Designing a minibinder against dihydrofolate reductase

The target is dihydrofolate reductase from Bacteroidota, possibly a single domain of it.

Target sequence: MLTLIVAHDQNLLIGGGNRLLWHLPEDLKRFKALTSGHPILMGRKTFESIGRPLPQRTNIVITRNPDWSHEGVLTAESLEEAIGMASMKDSEIFLIGGGELYRQGLPHADLLEITEVHAEFDGDTWFPEYRSDFTELSREVHPASAEQPIGYAFVRYARK

Starting binder sequence: MSKAEIYLYEIRRFQRRVERLLKRIKKMSPEKRRWTLRNIEMLIEVIVSLLPKLIKELEREAKQ

Structure prediction before any mutation:
């Protein structure tokens, strides 16, 4: 079962200029809780942005560069190879970015774990439109407050 | 493509990846080599999981 996990703004924006667009500590906790114990699939740029292998997870980095390697990381040459490898380890596997891999992965996704960031930002990388192909299963709203001025929601989707 | 042809195509693809990694392994640092061997192990496990599926499908085709 392939799950895409991503945070996007109101316009589906997920990234910009290799900088953090928002700071949502509860989203980081949720990400860790959902992915711990499961394989995570990511592109090289996403891995380098994180900076290290995430503990308690099988880290698979997708790259066509045969000379790229990192301690604590497995590599795959394609998303299909990564899915094949990860499925040997677990019944649930997570694609965690970036934008091109989300586009490739969306047709294969069984579930989406979405963080809707209730604001608009400027950037250069977007998540593909998904709502026509997926049904909302649950929604947990976190309104803006004095302590967290950006509202957000955790939303689960399943393929129709 | 038939199901048997799909399984064989996938087995060959993973095998070629193992061969490419094996060609590079002697040039790697000990730490890179350790993780490359784990990568090869995972690829071999995928191949091993596909073999029974291929054989089963070939048996079905032979009965037709």
């Amino acid at each position: 079962m392939l799950t895409l996990i991503v945070a996007h703004d109101q316009n589906l924006l997920i990234g910009g200029g290799n900088r953090l667009l928002w700071h949502l500590p509860e989203d980081l906790k949720r990400f860790k809780a959902l992915t711990s114990g499961h394989p995570i699939l990511m592109g090289r740029k996403t891995f380098e942005s994180i900076g290290r292998p995430l503990p308690q997870r099988t880290n698979i980095v997708i790259t066509r560069n045969p000379d790229w390697s990192h301690e604590g990381v497995l590599t795959a040459e394609s998303l299909e190879e990564a899915i094949g490898m990860a499925s040997m380890k677990d019944s649930e596997i997570f694609l965690i970015g970036g934008g091109e891999l989300y586009r490739q992965g969306l047709p294969h996704a069984d579930l989406l774990e979405i963080t809707e960031v209730h604001a608009e930002f400027d950037g250069d990388t977007w998540f593909p439109e998904y709502r026509s192909d997926f049904t909302e299963l649950s929604r947990e709203v976190h309104p803006a407050s004095a302590e967290q001025p950006i509202g957000y929601a955790f939303v689960r989707y399943a393929r129709k | 493509m038939s199901k048997a042809e799909i399984y064989l195509y996938e087995i060959r693809r993973f095998q070629r990846r193992v061969e490419r990694l094996l060609k590079r392994i002697k040039k790697m640092s000990p730490e890179k080599r350790r993780w490359t061997l784990r990568n090869i192990e995972m690829l071999i496990e995928v191949i091993v999981s596909l073999l029974p599926k291929l054989i089963k499908e070939l048996e079905r085709e032979a009965k037709q």

Nothing here was measured in a laboratory: every structure and every outcome is a computed prediction.

Trial 1. Problem: What happens on mutating valine 46 to alanine in the binder's second helix? Solution: The modelled interaction gets stronger. Val46 rests against the target's Met88, whereas Ala46 only grazes Gly84, Met85 and Met88. A smaller side chain may let the binder settle more comfortably against this target helix. The mutant becomes the baseline, the best design so far, on which the next trial builds.

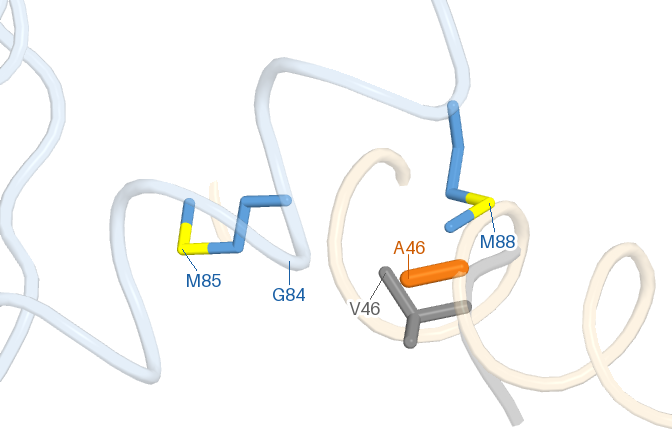
Valine 46 to alanine beside target Gly84, Met85 and Met88, with the old side chain gray, the new one orange and target residues blue. Each close-up shows one of several predicted models, with close polar atoms joined by dashes; a bond that most other predictions lack is treated as absent in the text.

Trial 2. Problem: What follows from changing asparagine 39 to leucine, also in the second helix? Solution: The modelled interaction gets much weaker, and no reliable binding arrangement emerges. Asn39 lies against Leu74 on a target strand and hydrogen-bonds to the backbone of neighboring Thr75. Leucine's side chain cannot make that bond, which may matter in this particular design. The baseline stands.

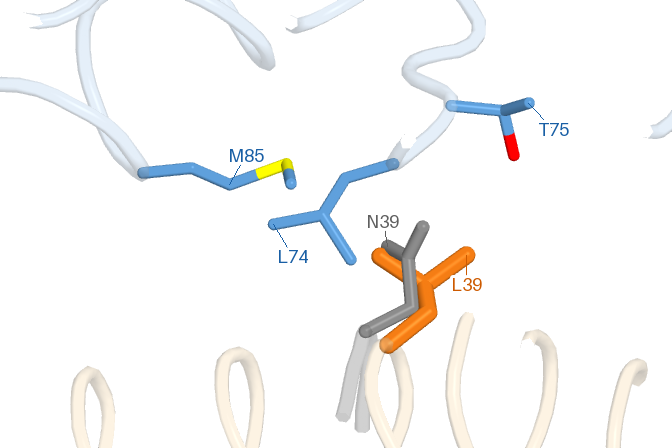
Asparagine 39 to leucine, with target Leu74, Thr75 and Met85.

Trial 3. Problem: How does the binder fare with glutamate 10 to phenylalanine in the first helix and methionine 42 to phenylalanine in the second? Solution: A much stronger modelled interaction results. Glu10 has no lasting contact, but Phe10 lies against the target's Glu80 and Gly84. Phe42 keeps methionine's contacts with target Leu74, Met85 and Lys89, giving up Ile60 and Ala86. The binder's Tyr9 and Arg13 also engage target Glu80 and Glu81, while its Glu31 and Lys32 leave target Glu71 and Ser69. Added aromatic packing and less repulsion between glutamates could both help, but neither mutation can be credited alone. Both join the baseline.

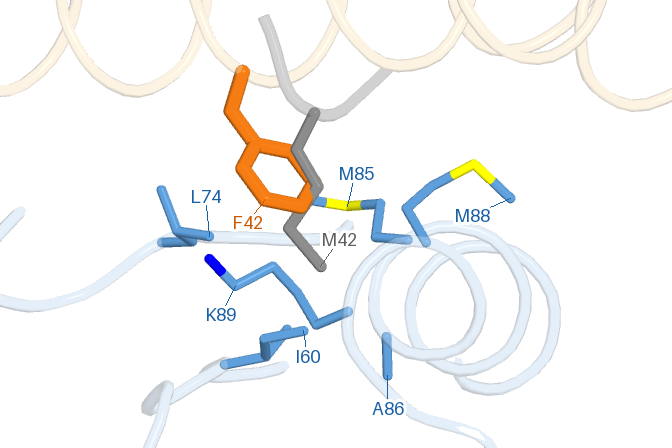
Methionine 42 to phenylalanine, with target Ile60, Leu74, Met85, Ala86, Met88 and Lys89.

Trial 4. Problem: What is the effect of phenylalanine 14 to tyrosine in the binder's first helix? Solution: The modelled interaction weakens sharply, leaving no dependable placement on the target. Phe14 covers the target's Gly84 and Met85, where glycine's lack of a side chain leaves room for a ring. Tyrosine adds only a hydroxyl, but this snug, nonpolar spot may offer it neither space nor a hydrogen-bond partner. Phe14 stays.

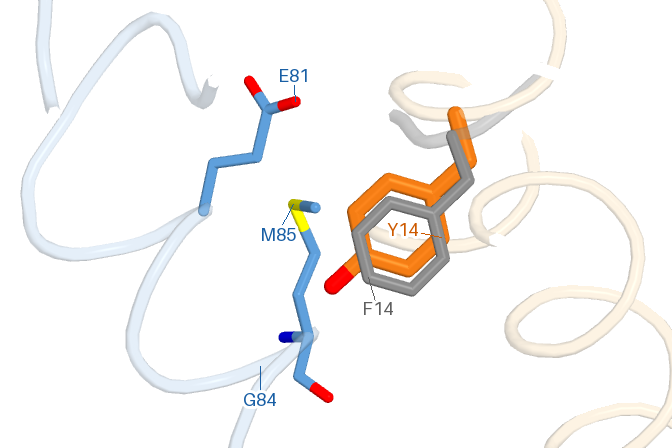
Phenylalanine 14 to tyrosine, with target Glu81, Gly84 and Met85.

Trial 5. Problem: What comes of pairing tryptophan 35 to asparagine with asparagine 39 to leucine, one turn apart on the binder's second helix? Solution: The modelled interaction strengthens. Trp35 leans on the target loop at Ser69, His70 and Glu71; Asn35 touches the first two and adds a hydrogen bond to Ser69. Leu39 keeps contact with target Leu74 but gives up the bond to Thr75. The same leucine was costly in trial 2, so its effect seems to depend on its surroundings, which now include Asn35, Phe10 and Phe42. Both mutations are carried forward.

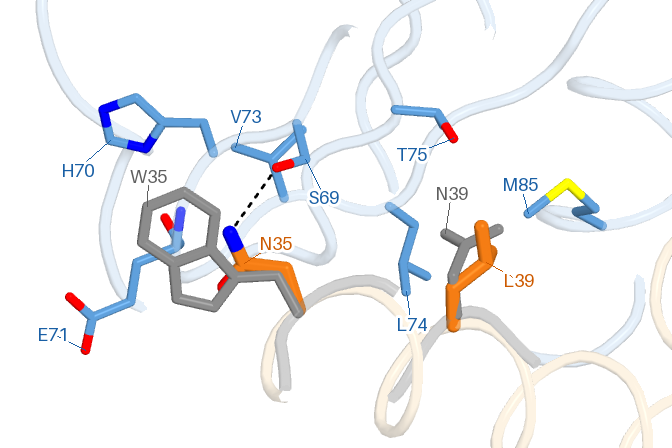
Tryptophan 35 to asparagine and asparagine 39 to leucine, with target Ser69, His70, Glu71, Leu74 and Thr75 among the residues drawn.

Trial 6. Problem: What if the second helix takes leucine 39 to methionine and leucine 50 to methionine? Solution: The modelled interaction gets weaker. Met39 reaches beyond the target's Leu74 to Thr75 and Met85, and Met50 meets target Met88 just as leucine does. The binder's Arg24 gains a hydrogen bond to the backbone of target Pro66, while Asn35 loses its packing against target Ser69. These contacts do not clearly explain the decline, though flexible methionines may cost more to hold in place. Neither is kept.

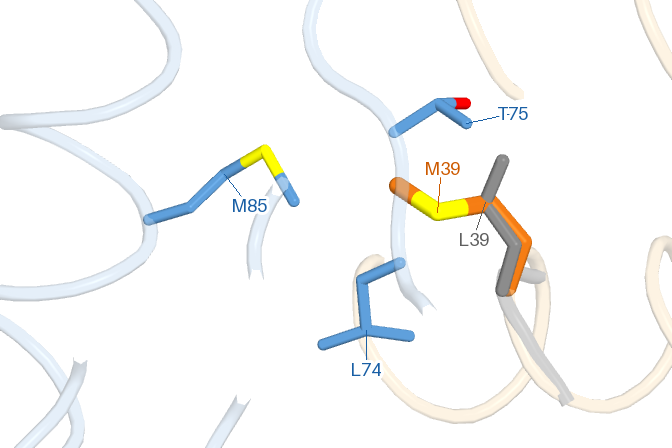
Leucine 39 to methionine, with target Leu74, Thr75 and Met85.

Trial 7. Problem: How does phenylalanine 14 to methionine affect the binder? Solution: The result is a far weaker modelled interaction. Met14 fails to hold the ring's contacts with the target's Gly84 and Met85, and the binder's adjacent Arg13 stops packing against target Glu81. Being hydrophobic is apparently not enough here; the flat, rigid shape probably matters too. The baseline is unchanged.

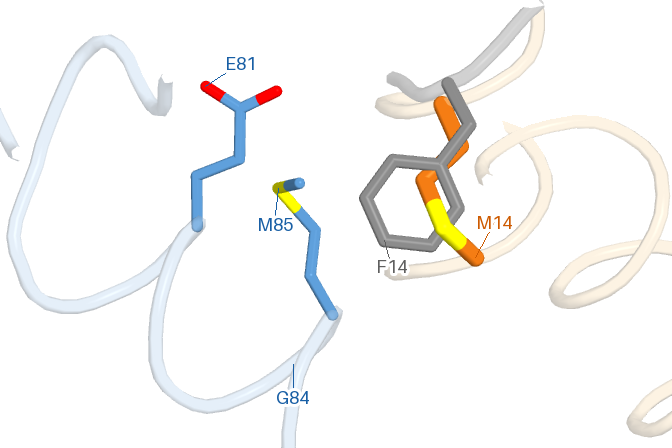
Phenylalanine 14 to methionine, with target Glu81, Gly84 and Met85.

Trial 8. Problem: What does leucine 22 to lysine do in the binder's first helix? Solution: The modelled interaction stays about the same. Neither side chain makes a lasting contact with the target, which probably explains why adding a charge matters so little. The baseline retains Leu22.

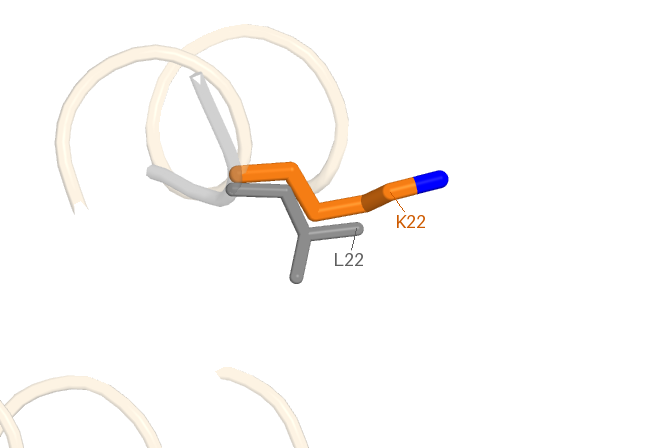
Leucine 22 to lysine, with no target residue near enough to draw.

Trial 9. Problem: What happens with lysine 32 to serine and leucine 39 to threonine, both in the second helix? Solution: There is little change in the modelled interaction. Ser32, like lysine, only brushes the target's Asp67 and Ser69. Thr39 trades leucine's contact with target Leu74 for a hydrogen bond to the Thr75 backbone, and the binder's Phe14 picks up target Glu81. Polar and nonpolar contacts with this strand may be of similar value here. Neither mutation is adopted.

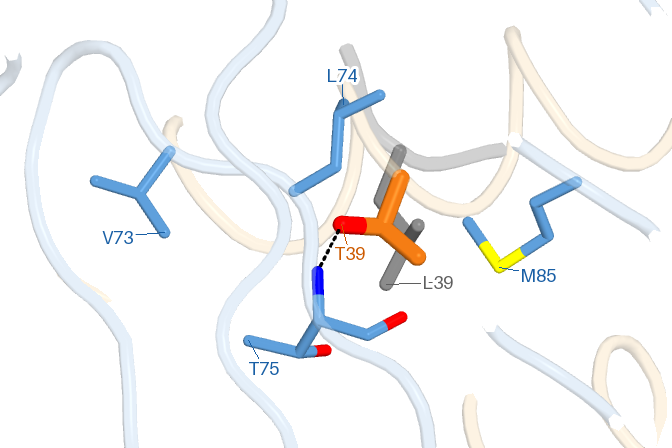
Leucine 39 to threonine, with target Val73, Leu74, Thr75 and Met85.

Trial 10. Problem: What is the result of lysine 32 to histidine with leucine 50 to alanine, toward opposite ends of the second helix? Solution: The modelled interaction grows stronger. His32 rests against the target's Asp67 and Ser69, which lysine only skims, and Ala50 still touches target Met88. The binder's Tyr7 and Phe10 now reach Met88 too, and its Glu45 forms a salt bridge with target Lys89. The ring may fit the loop better while alanine makes room around Met88, but their shares cannot be separated. This design becomes the baseline.

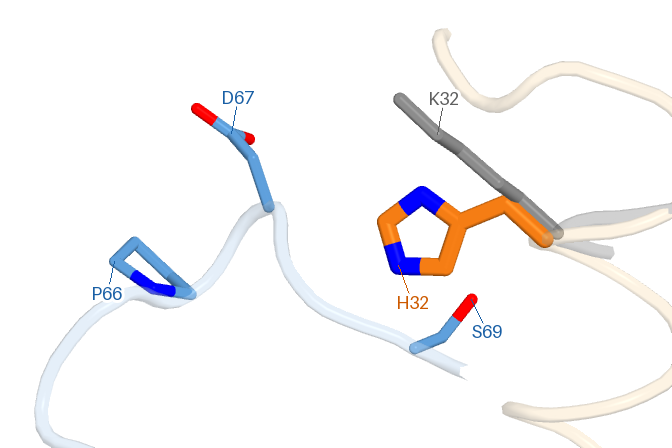
Lysine 32 to histidine, with target Pro66, Asp67 and Ser69.

Trial 11. Problem: How does the binder respond to phenylalanine 14 to isoleucine together with alanine 50 to leucine? Solution: The modelled interaction becomes much weaker. Ile14 loses the ring's hold on the target's Gly84 and Met85. Leu50 still touches target Met88, but the binder's Tyr7 and Phe10 no longer do, and Arg13 stops packing on target Glu81. Branched isoleucine is probably a poor substitute for a flat ring, and leucine may add crowding. Both are discarded.

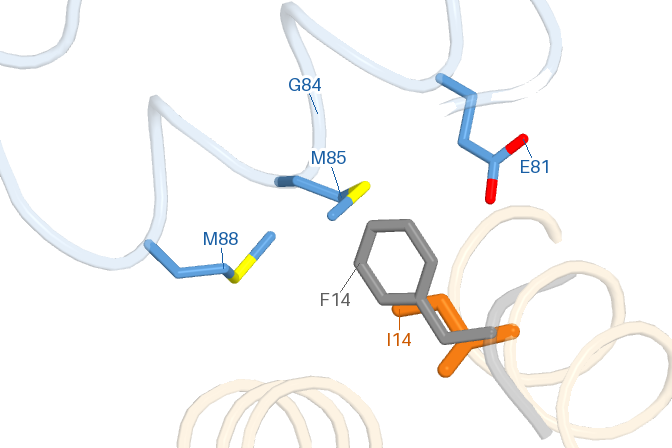
Phenylalanine 14 to isoleucine, with target Glu81, Gly84, Met85 and Met88.

Trial 12. Problem: What about phenylalanine 14 to methionine with glutamate 19 to alanine, both in the first helix? Solution: The modelled interaction weakens. Met14 keeps the target's Met85 but loses Gly84, while binder position 19 has no stable contact either way. The binder's Arg13 loses its salt bridge to target Glu81, and Ala46 shifts from target Met88 to Lys89. The missing ring is the likelier cause, although the drop is smaller than in trial 7, which had a different baseline. Neither mutation is retained.

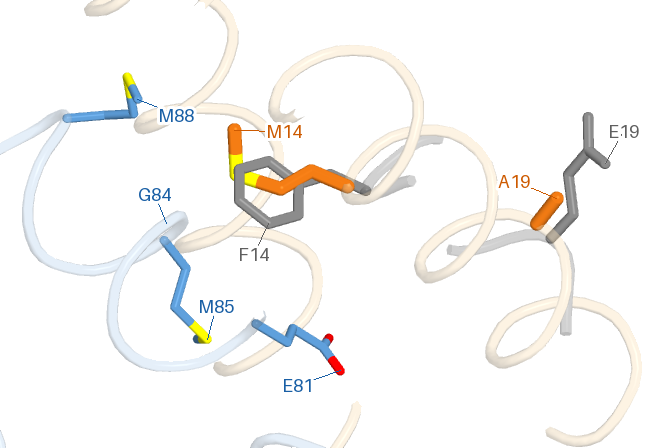
Phenylalanine 14 to methionine and glutamate 19 to alanine, with target Glu81, Gly84, Met85 and Met88.

Trial 13. Problem: What follows from phenylalanine 10 to proline and arginine 24 to serine in the first helix? Solution: A weaker modelled interaction follows. Pro10 keeps the target's Met88 but loses Glu80 and Gly84, and proline tends to distort helices. Ser24 gives up arginine's contact with target Pro66 and its salt bridge to Asp67. The bridge from binder Arg13 to target Glu81 also disappears. Either mutation could be responsible, and the baseline holds.

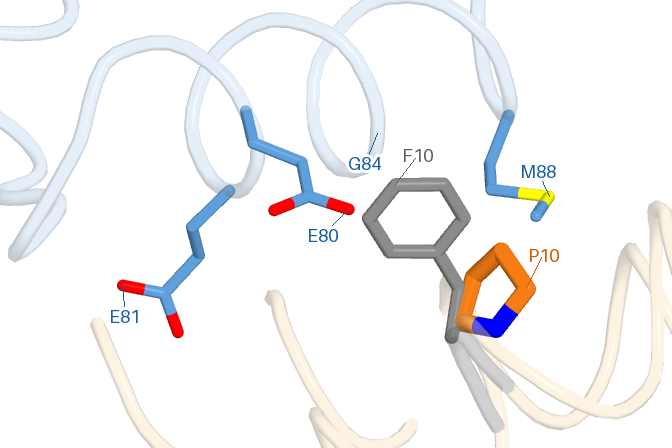
Phenylalanine 10 to proline, with target Glu80, Glu81, Gly84 and Met88.

Trial 14. Problem: What does threonine 36 to serine do in the binder's second helix? Solution: The modelled interaction is essentially unchanged. The mutation removes one methyl group where neither residue consistently touches the target, so there is presumably little to gain or lose. Thr36 remains.

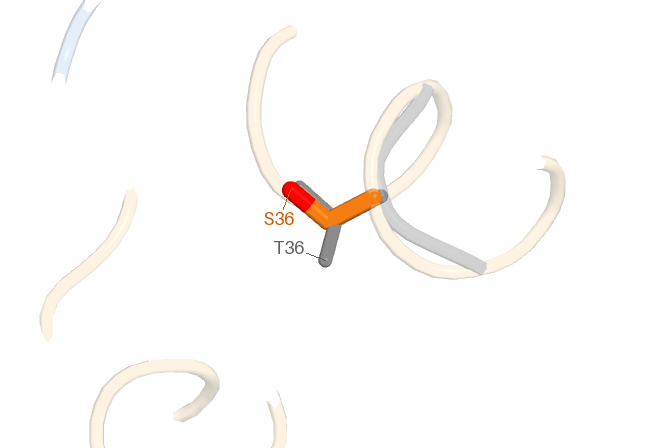
Threonine 36 to serine, with no target residue close enough to show.

Trial 15. Problem: What is the effect of arginine 13 to histidine in the binder's first helix? Solution: The modelled interaction holds roughly steady. Both side chains lie against the target's Glu81, with histidine making a hydrogen bond in place of arginine's salt bridge. This glutamate seems to accept either kind of polar partner. The baseline keeps Arg13.

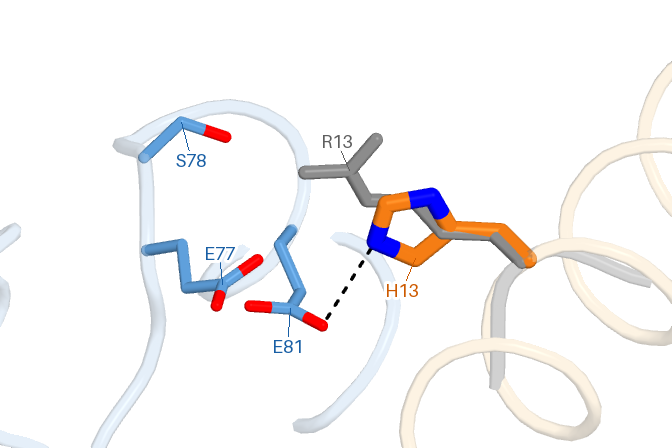
Arginine 13 to histidine, with target Glu77, Ser78 and Glu81.

Trial 16. Problem: How does tyrosine 7 to lysine in the first helix play out alongside leucine 39 to isoleucine in the second? Solution: The modelled interaction gets weaker. Lys7 loses tyrosine's contact with the target's Met88, while Ile39 touches target Thr75 as well as Leu74. The binder's Phe14 takes over from Phe10 against Met88, and the salt bridge from binder Glu45 to target Lys89 breaks. Thinner aromatic cover around Met88 is a plausible cause, though isoleucine may contribute. Both mutations are dropped.

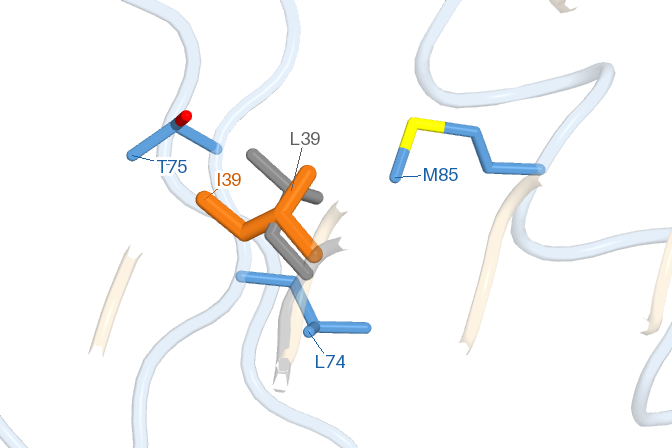
Leucine 39 to isoleucine, with target Leu74, Thr75 and Met85.

Trial 17. Problem: What happens with phenylalanine 14 to valine and arginine 17 to alanine in the first helix? Solution: The modelled interaction weakens greatly, and the binder has no trustworthy position on the target. In the baseline, Phe14 covers the target's Gly84 and Met85, while Arg17 hydrogen-bonds to target Thr75 and forms salt bridges with Glu77 and Glu81. Valine is probably too small to replace the ring, and alanine's side chain can make none of those bonds. The two losses cannot be weighed separately, and the baseline stands.

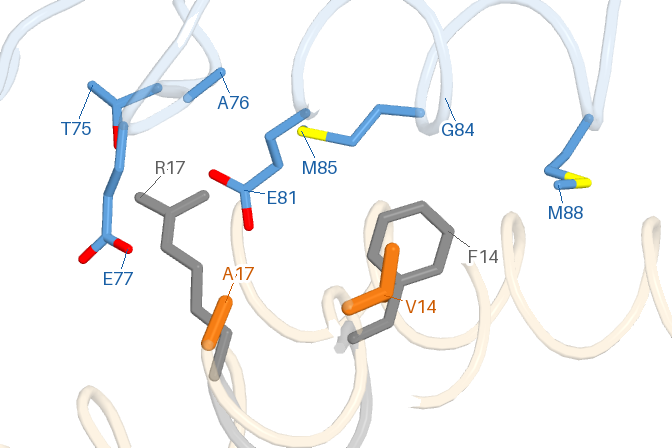
Arginine 17 to alanine and phenylalanine 14 to valine, laid onto the baseline's pose, with target residues including Thr75, Glu77, Glu81, Gly84 and Met85.

The best design overall comes from trial 10, with a confidently predicted interface and a much stronger modelled interaction than the starting binder. Its mutations are Phe10, His32, Asn35, Leu39, Phe42, Ala46 and Ala50.

Final binder sequence: MSKAEIYLYFIRRFQRRVERLLKRIKKMSPEHRRNTLRLIEFLIEAIVSALPKLIKELEREAKQ

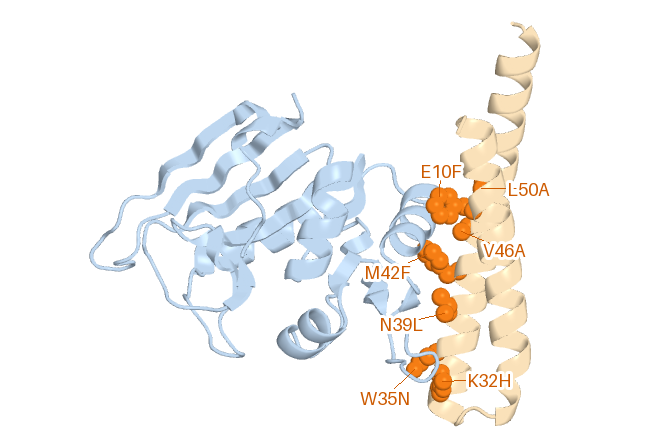
The whole final complex, with the target pale blue, the binder pale orange and side chains that differ from the start as orange spheres.

The predictions favor a binder that covers the target's Leu74, Gly84, Met85 and Met88 with well-fitted nonpolar side chains. Phenylalanine at binder position 14 is the clearest preference, since every design replacing it fares worse. Phe10 and Phe42, introduced together, extend the aromatic cover, with Tyr7 beside target Met88. Small residues are favored on the second helix near Met88: alanine at 46 helps by itself, and alanine at 50 helps as part of a pair.

Around that core, the predicted interface uses polar partners. Binder Arg17, Arg20 and either arginine or histidine at 13 face the target's acidic Glu77 and Glu81. Binder Arg24, His32 and Asn35 meet the target loop from Pro66 to Ser69, and binder Glu45 pairs with target Lys89. Most of these are not tested individually. Binder position 39 depends on context and appears able to take leucine or threonine in the later designs, while the mutations tried at 22 and 36 make little difference.

Above all, the predictions argue against replacing binder Phe14, even with tyrosine. More tentatively, they disfavor added bulk at 46 or 50, proline at 10, lysine at 7, and removing the arginines at 17 and 24.